Researcher: The target is an acyl carrier protein from Psychromonadaceae: MDSLELKTLILEELNNIAPEIEPHEVPDDQDMRDALELDSMDFLNLVTAVSKRTQAAIPEADYPKVLTVNGMVEYLLNVLN

The starting design is a 72-residue minibinder: SARMERFREILEDLLNNKRVYRELAEASEEETVEIAEENVDLIIDFLGIEDDPEEYEEALELKADAVAELAQ

What does the site look like?

Modeller: Every structure and outcome here is computed; none is measured. The target offers an acidic patch of Glu20, Asp39 and Asp42 beside hydrophobic Met41 and Leu44. The binder meets the acids with Asn17 and Arg19, surrounds target Met41 with Leu14, Asn39 and Ile43, and covers target Leu44 with Leu42 and Phe46. Binder Asp13 hydrogen-bonds to target Ser40. Each step edits the incumbent, the best binder so far.

Researcher: Is the p.Arg19Gln variant going to bind the target worse?

Modeller: Yes, far worse, by prediction. On binder helix 2, Arg19 forms salt bridges with target Glu20 and Asp42 and rests against target Ile17 and Ala18. Neutral glutamine cannot make salt bridges, which may be why no reliable binding pose emerges. The starting design stays.

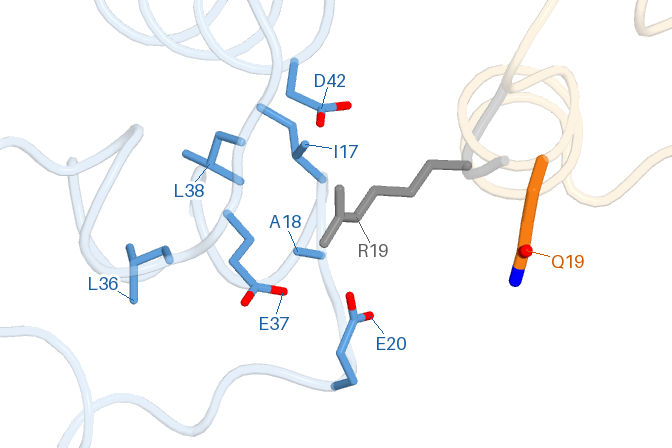
The p.Arg19Gln variant is overlaid on the incumbent's pose, with the old side chain gray, the new one orange, and target residues including Glu20 and Asp42 blue. The close-ups each come from a single predicted structure, whose polar contacts are dashed; the text follows the consensus of the predictions, so the two can differ.

Researcher: Would p.Asn39Leu tighten or loosen the grip on the target?

Modeller: Loosen it greatly, the prediction says. Asn39, on binder helix 3, lies against target Met41. Leucine would seem a suitable neighbour for methionine, yet in this background the binder has no dependable placement. The contacts don't explain the loss.

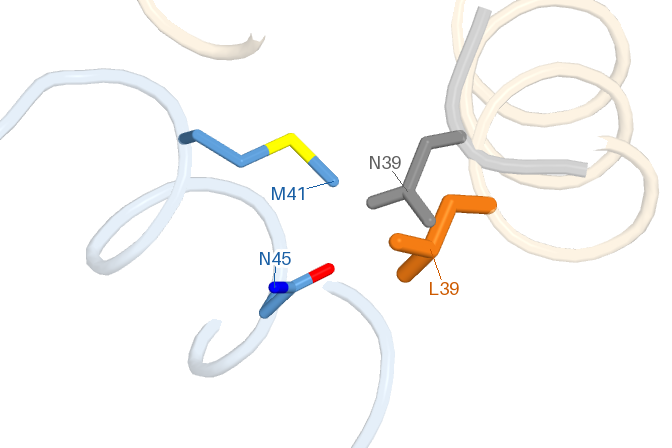
The p.Asn39Leu edit is shown with target Met41 and Asn45.

Researcher: Is binding better after p.Arg19Tyr/p.Leu42Trp, or not?

Modeller: Not. It's predicted to be much worse. Tyrosine removes the charge facing the acidic patch, while tryptophan adds bulk on helix 3, where binder Leu42 meets target Leu44, Asn45 and Thr48. Either could account for the uncertain pose.

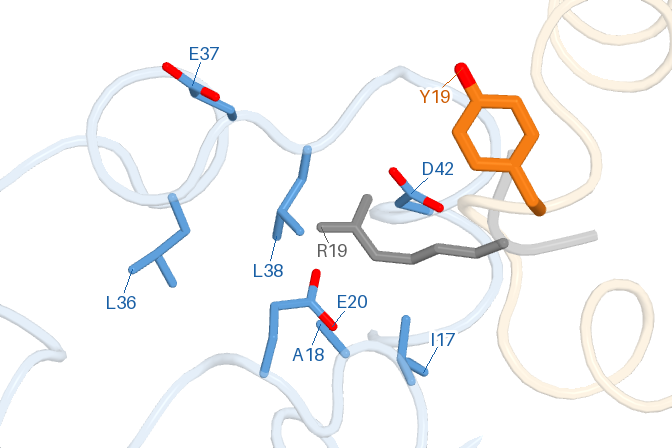
The p.Arg19Tyr edit is overlaid on the incumbent's pose near target Glu20 and Asp42.

Researcher: Classify p.Leu14Ser/p.Leu42Tyr as affinity-enhancing, affinity-reducing or neutral.

Modeller: Strongly affinity-reducing, as modelled. Leu14, on binder helix 1, contacts target Met41, and small, polar serine would offer it little cover. Tyrosine may also crowd target Leu44 and Asn45. No convincing complex forms, and the two effects can't be separated.

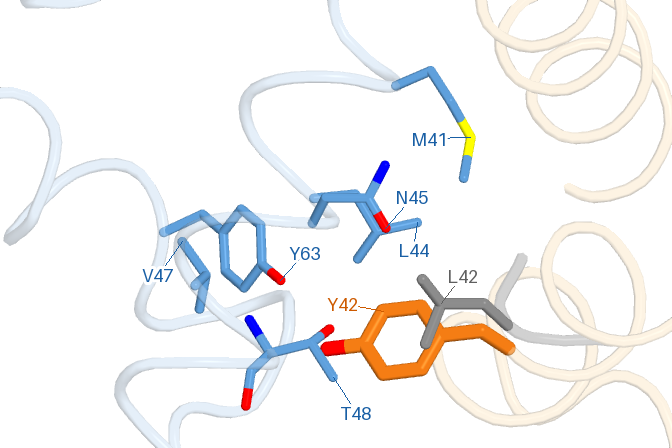
An overlay on the incumbent's pose shows p.Leu42Tyr with target Leu44, Asn45 and Thr48.

Researcher: Is p.Asp13Gln/p.Phe46Ile a gain-of-affinity pair?

Modeller: No, it sharply reduces predicted affinity. Asp13, on binder helix 1, hydrogen-bonds to both the side chain and backbone of target Ser40, despite the like charge of target Asp39 nearby. Phe46, on binder helix 3, lies against target Leu44, Glu60 and Tyr63. The variant's pose is unresolved; disturbed hydrogen bonds or the missing ring may outweigh any relief from repulsion.

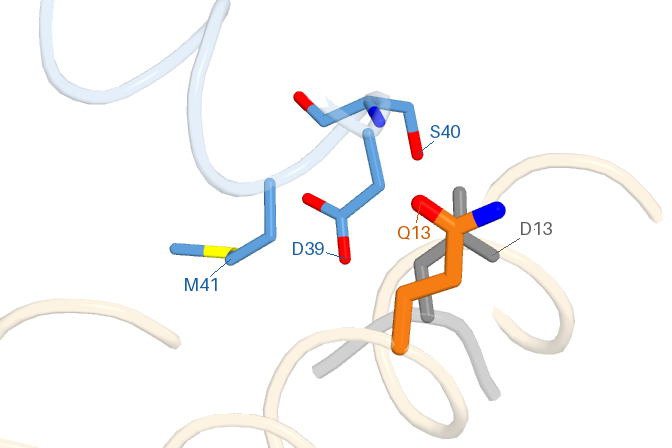
An overlay on the incumbent's pose shows p.Asp13Gln with target Asp39, Ser40 and Met41.

Researcher: Could you tell me whether p.Asp13Tyr/p.Phe46Met makes this a weaker binder?

Modeller: Yes, a far weaker one is expected. Tyrosine is probably too large to copy aspartate's bonds to target Ser40, and flexible methionine lacks phenylalanine's flat face. Without a trustworthy pose, both remain suspects.

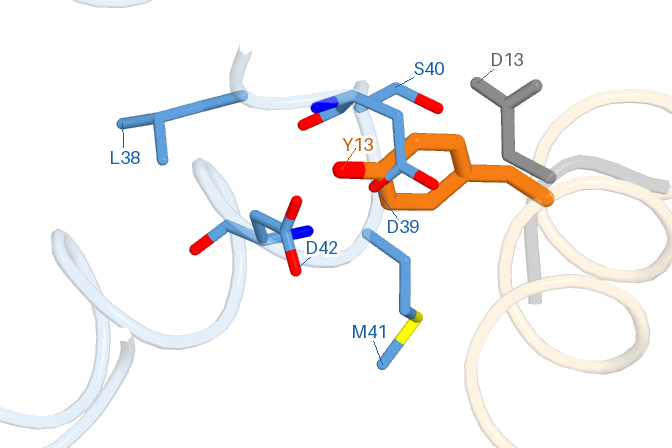
The p.Asp13Tyr edit is superimposed on the incumbent's pose beside target Asp39 and Ser40.

Researcher: Is p.Asp13Tyr/p.Phe46Tyr going to bind worse?

Modeller: Yes, much worse in the prediction. Keeping a ring at binder position 46 doesn't restore a clear pose. That casts suspicion on the shared p.Asp13Tyr, though the added hydroxyl near target Glu60 and Tyr63 could carry its own cost.

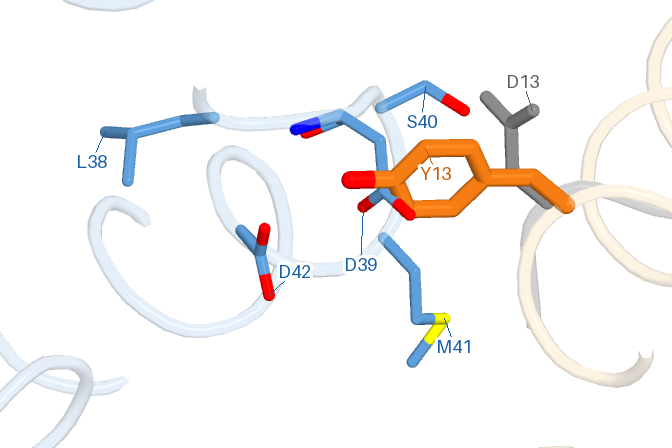
Laid onto the incumbent's pose, p.Asp13Tyr appears with target Asp39, Ser40 and Met41.

Researcher: Would p.Arg19Lys tighten or loosen the grip?

Modeller: Loosen it severely, as computed. Lysine keeps the positive charge, but the binder can't be placed reliably. Charge alone seems insufficient: arginine's longer reach and broad guanidinium group may be what lets it engage target Glu20 and Asp42 together.

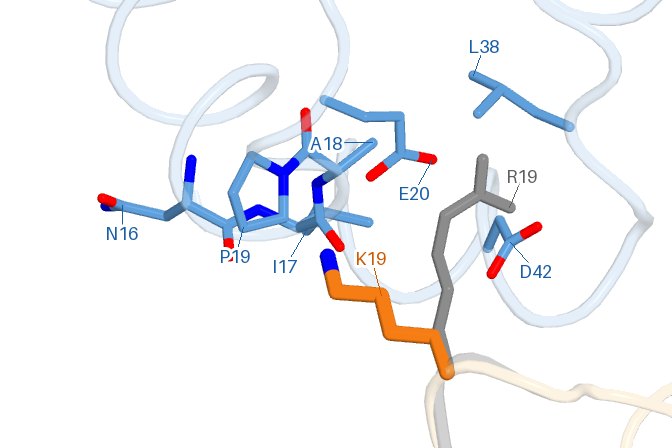
Laid onto the incumbent's pose, p.Arg19Lys appears with target Ala18, Glu20 and Asp42.

Researcher: Is binding better after p.Asp13Thr, or not?

Modeller: Not. Predicted binding is far worse. Threonine removes the like charge beside target Asp39, yet leaves the pose uncertain. This single edit suggests that aspartate's hydrogen bonds to target Ser40 are worth more than the repulsion costs.

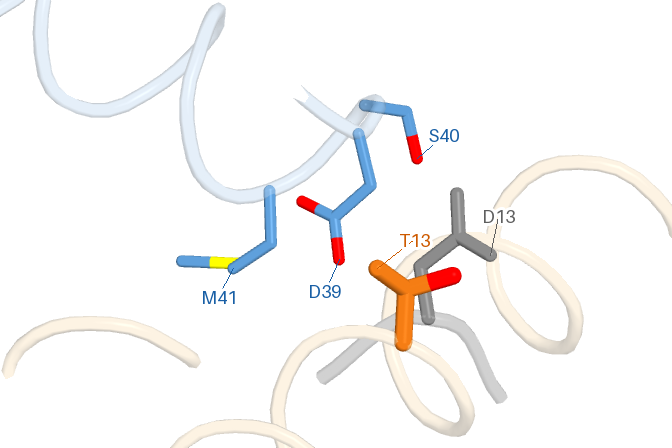
The p.Asp13Thr edit is overlaid on the incumbent's pose near target Asp39 and Ser40.

Researcher: How would you classify p.Arg3Lys/p.Ile10Leu: enhancing, reducing or neutral?

Modeller: Affinity-reducing, by a wide predicted margin. Both sit on binder helix 1, where position 3 makes no lasting target contact with either residue. Binder Ile10 grazes target Ser40 and Met41, whereas leucine settles against Ser40 alone, and binder Asp13 loses its bond to that serine's backbone. That loss is a plausible cause, though neither edit is isolated.

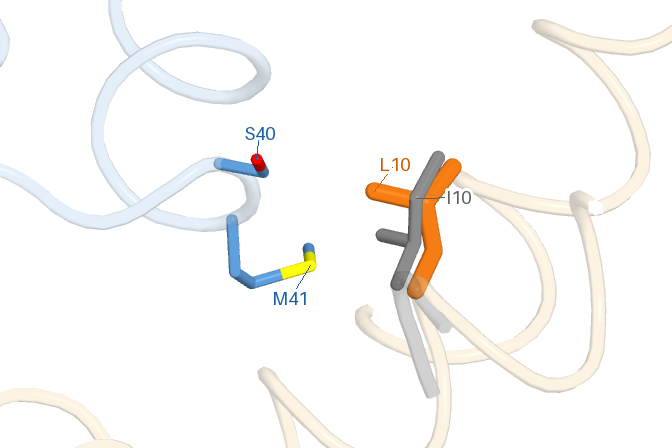
The p.Ile10Leu edit is shown with target Ser40 and Met41.

Researcher: Does p.Asn17Arg/p.Leu42Val bring a gain of affinity?

Modeller: No, modelled affinity falls steeply. Asn17, in a binder loop, hydrogen-bonds to target Asp39 and Asp42. Arginine suits their charge but may be too long, while valine would reach less far toward target Leu44 and Thr48. The pair yields no credible pose.

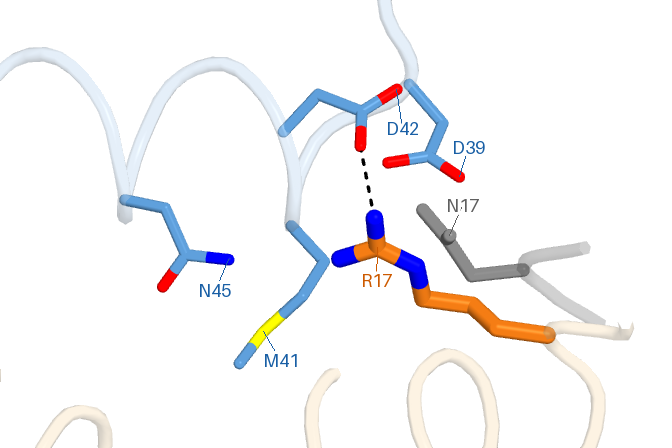
The p.Asn17Arg edit is shown with target Asp39 and Asp42.

Researcher: I wonder whether p.Arg19Tyr alone makes a weaker binder.

Modeller: Yes, it's predicted to be far weaker. Even with binder Leu42 intact, the placement becomes unreliable. A neutral ring apparently can't replace the salt bridges to target Glu20 and Asp42.

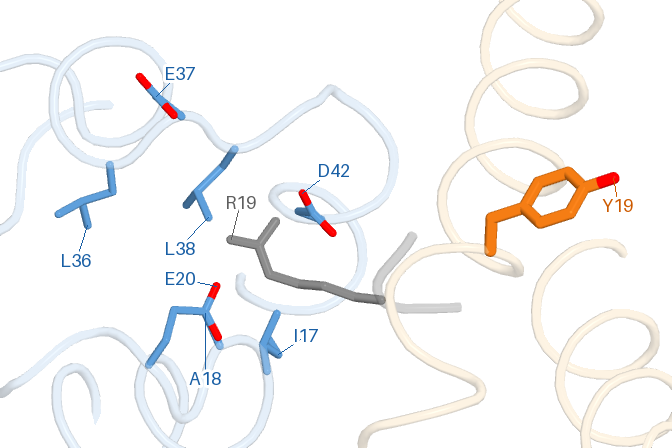
An overlay on the incumbent's pose shows p.Arg19Tyr with target Ile17, Glu20 and Asp42.

Researcher: Is p.Arg19Trp going to bind worse?

Modeller: Yes, far worse, as modelled. Tryptophan could in principle cover target Ile17 and Ala18, but no clear pose results. Like the other replacements here, it lacks the guanidinium group that the acidic patch seems to favor.

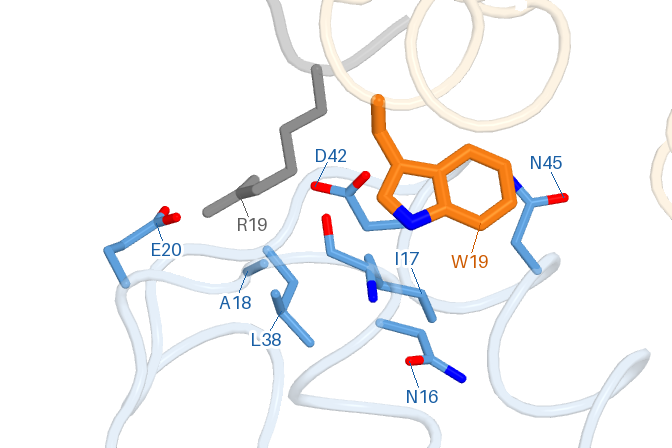
The p.Arg19Trp edit is shown with target Ile17, Ala18, Glu20 and Asp42.

Researcher: Would p.Asn17Thr/p.Asn39Gly tighten or loosen the grip?

Modeller: The expected grip is much looser. Threonine may be too short to bridge target Asp39 and Asp42. Glycine removes a side chain from beside target Met41 and tends to destabilize helices. Either might explain why the complex is poorly defined.

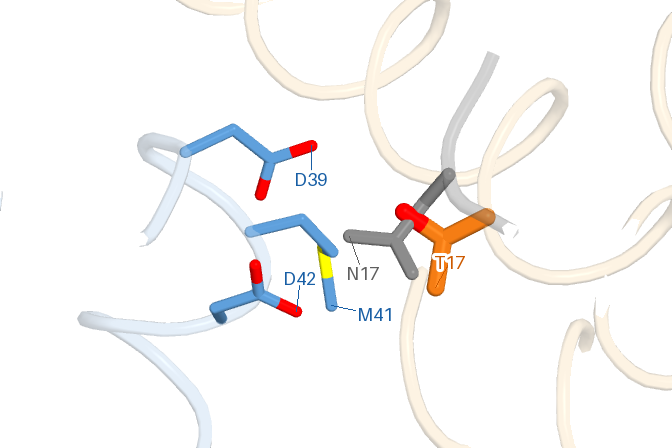
The p.Asn17Thr edit is superimposed on the incumbent's pose beside target Asp39 and Asp42.

Researcher: Is binding better after p.Ile10Asp, or not?

Modeller: Not. It's computed to be much worse. A hydrophobic side chain brushing target Ser40 and Met41 becomes a charged one, and the pose turns doubtful. Partly burying a carboxylate against an acidic protein is probably costly.

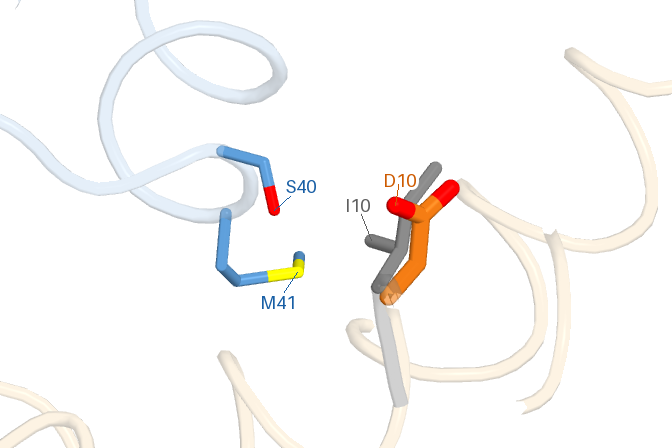
Laid onto the incumbent's pose, p.Ile10Asp appears with target Ser40 and Met41.

Researcher: Classify p.Asn17Tyr as affinity-enhancing, affinity-reducing or neutral.

Modeller: Heavily affinity-reducing, by prediction. Asparagine's compact amide bonds to target Asp39 and Asp42, an arrangement a bulky phenol is unlikely to reproduce. No dependable pose appears, and the starting design remains the incumbent.

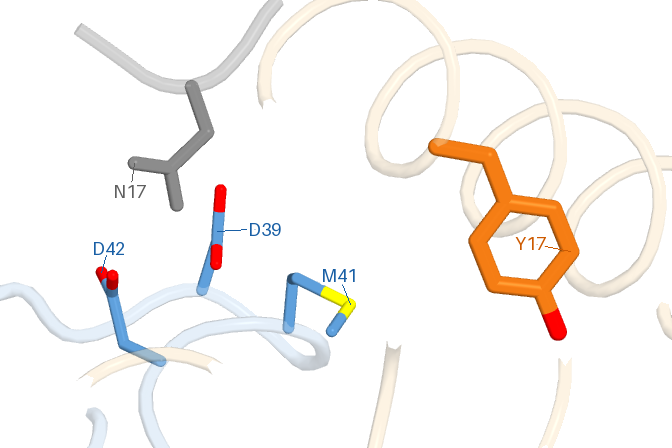
The p.Asn17Tyr edit is overlaid on the incumbent's pose near target Asp39 and Asp42.

Researcher: Is p.Leu42Arg/p.Asp65Ala a gain-of-affinity pair?

Modeller: Yes, predicted affinity improves, and both edits enter the incumbent. Binder Arg42 gives up leucine's contact with target Leu44, keeps target Thr48, and hydrogen-bonds to target Asn45, which leucine only lies against. Binder Asn39 also gains a bond to that asparagine, and binder Ile43 now reaches target Leu44. A long side chain with a polar tip plausibly suits this partly polar surface. Position 65, on binder helix 4, has no persistent target contact before or after, but alanine favors helices and removes a negative charge, so neither edit can take sole credit.

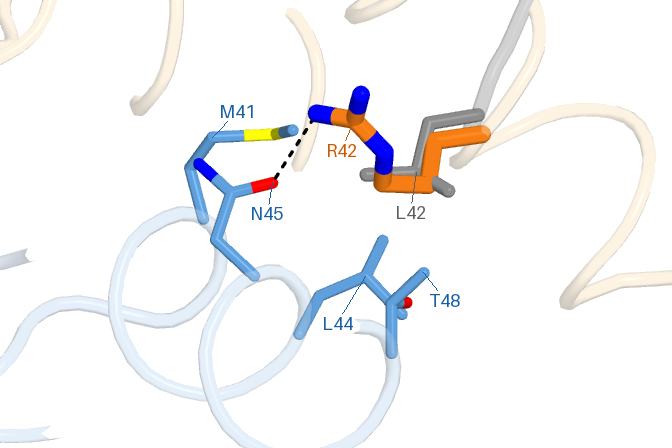
The p.Leu42Arg edit is shown with target Leu44, Asn45 and Thr48.

Researcher: Might you tell me whether p.Asn39Leu makes this incumbent a weaker binder?

Modeller: Not weaker; stronger, in the prediction, so it's carried forward. Leucine gives up the hydrogen bond to target Asn45 and keeps the contact with target Met41, now as a hydrophobic partner. The same edit fares very badly in the starting design. Perhaps binder Arg42 now satisfies target Asn45, freeing binder position 39 to be nonpolar.

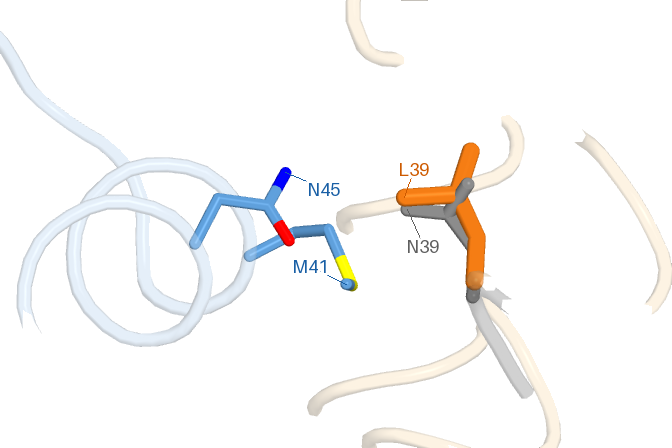
The p.Asn39Leu edit appears beside target Met41 and Asn45.

Researcher: Is p.Ile10Trp going to bind worse?

Modeller: Yes, it's expected to be far worse. In the incumbent, Ile10 sits against target Ser40 and Met41. Tryptophan probably overfills that space, and the binder has no reliable placement. The incumbent stands.

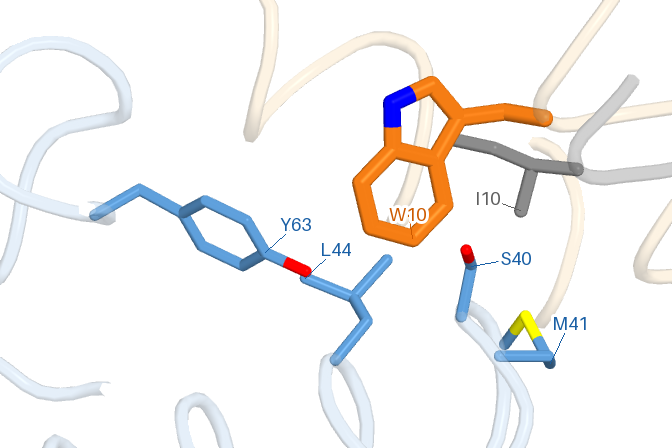
The p.Ile10Trp edit is shown with target Ser40, Met41, Leu44 and Tyr63.

Researcher: Which design is best overall?

Modeller: The one carrying p.Asn39Leu/p.Leu42Arg/p.Asp65Ala, which has a confidently modelled interface and is predicted to bind far better than the start: SARMERFREILEDLLNNKRVYRELAEASEEETVEIAEELVDRIIDFLGIEDDPEEYEEALELKAAAVAELAQ

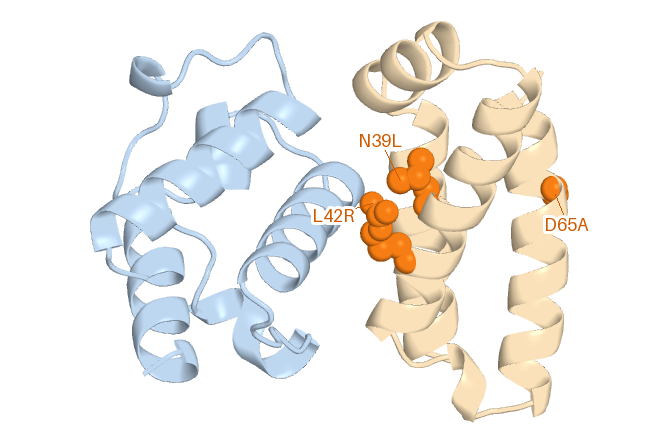
The whole final complex shows the target in pale blue and the binder in pale orange, with side chains that differ from the start as orange spheres.

Researcher: So what does this target want from a binder?

Modeller: Around the acidic patch, the predictions favor specific polar groups: binder Arg19 for salt bridges to target Glu20 and Asp42, binder Asn17 for hydrogen bonds to target Asp39 and Asp42, and binder Asp13 for target Ser40.

Around target Met41 they favor medium-sized aliphatic side chains, namely binder Ile10, Leu14, Leu39 and Ile43, with Leu39 helping only once Arg42 and Ala65 are present. Binder Phe46 covers target Leu44, Glu60 and Tyr63, though it is never edited alone. In the final design, Arg42 lies along target Leu44 and Thr48 and bonds to target Asn45.

The predictions argue against an acid or a large ring at binder position 10, a ring at 17, trading Asp13's hydrogen bonds for charge relief, and replacing Arg19, even with lysine.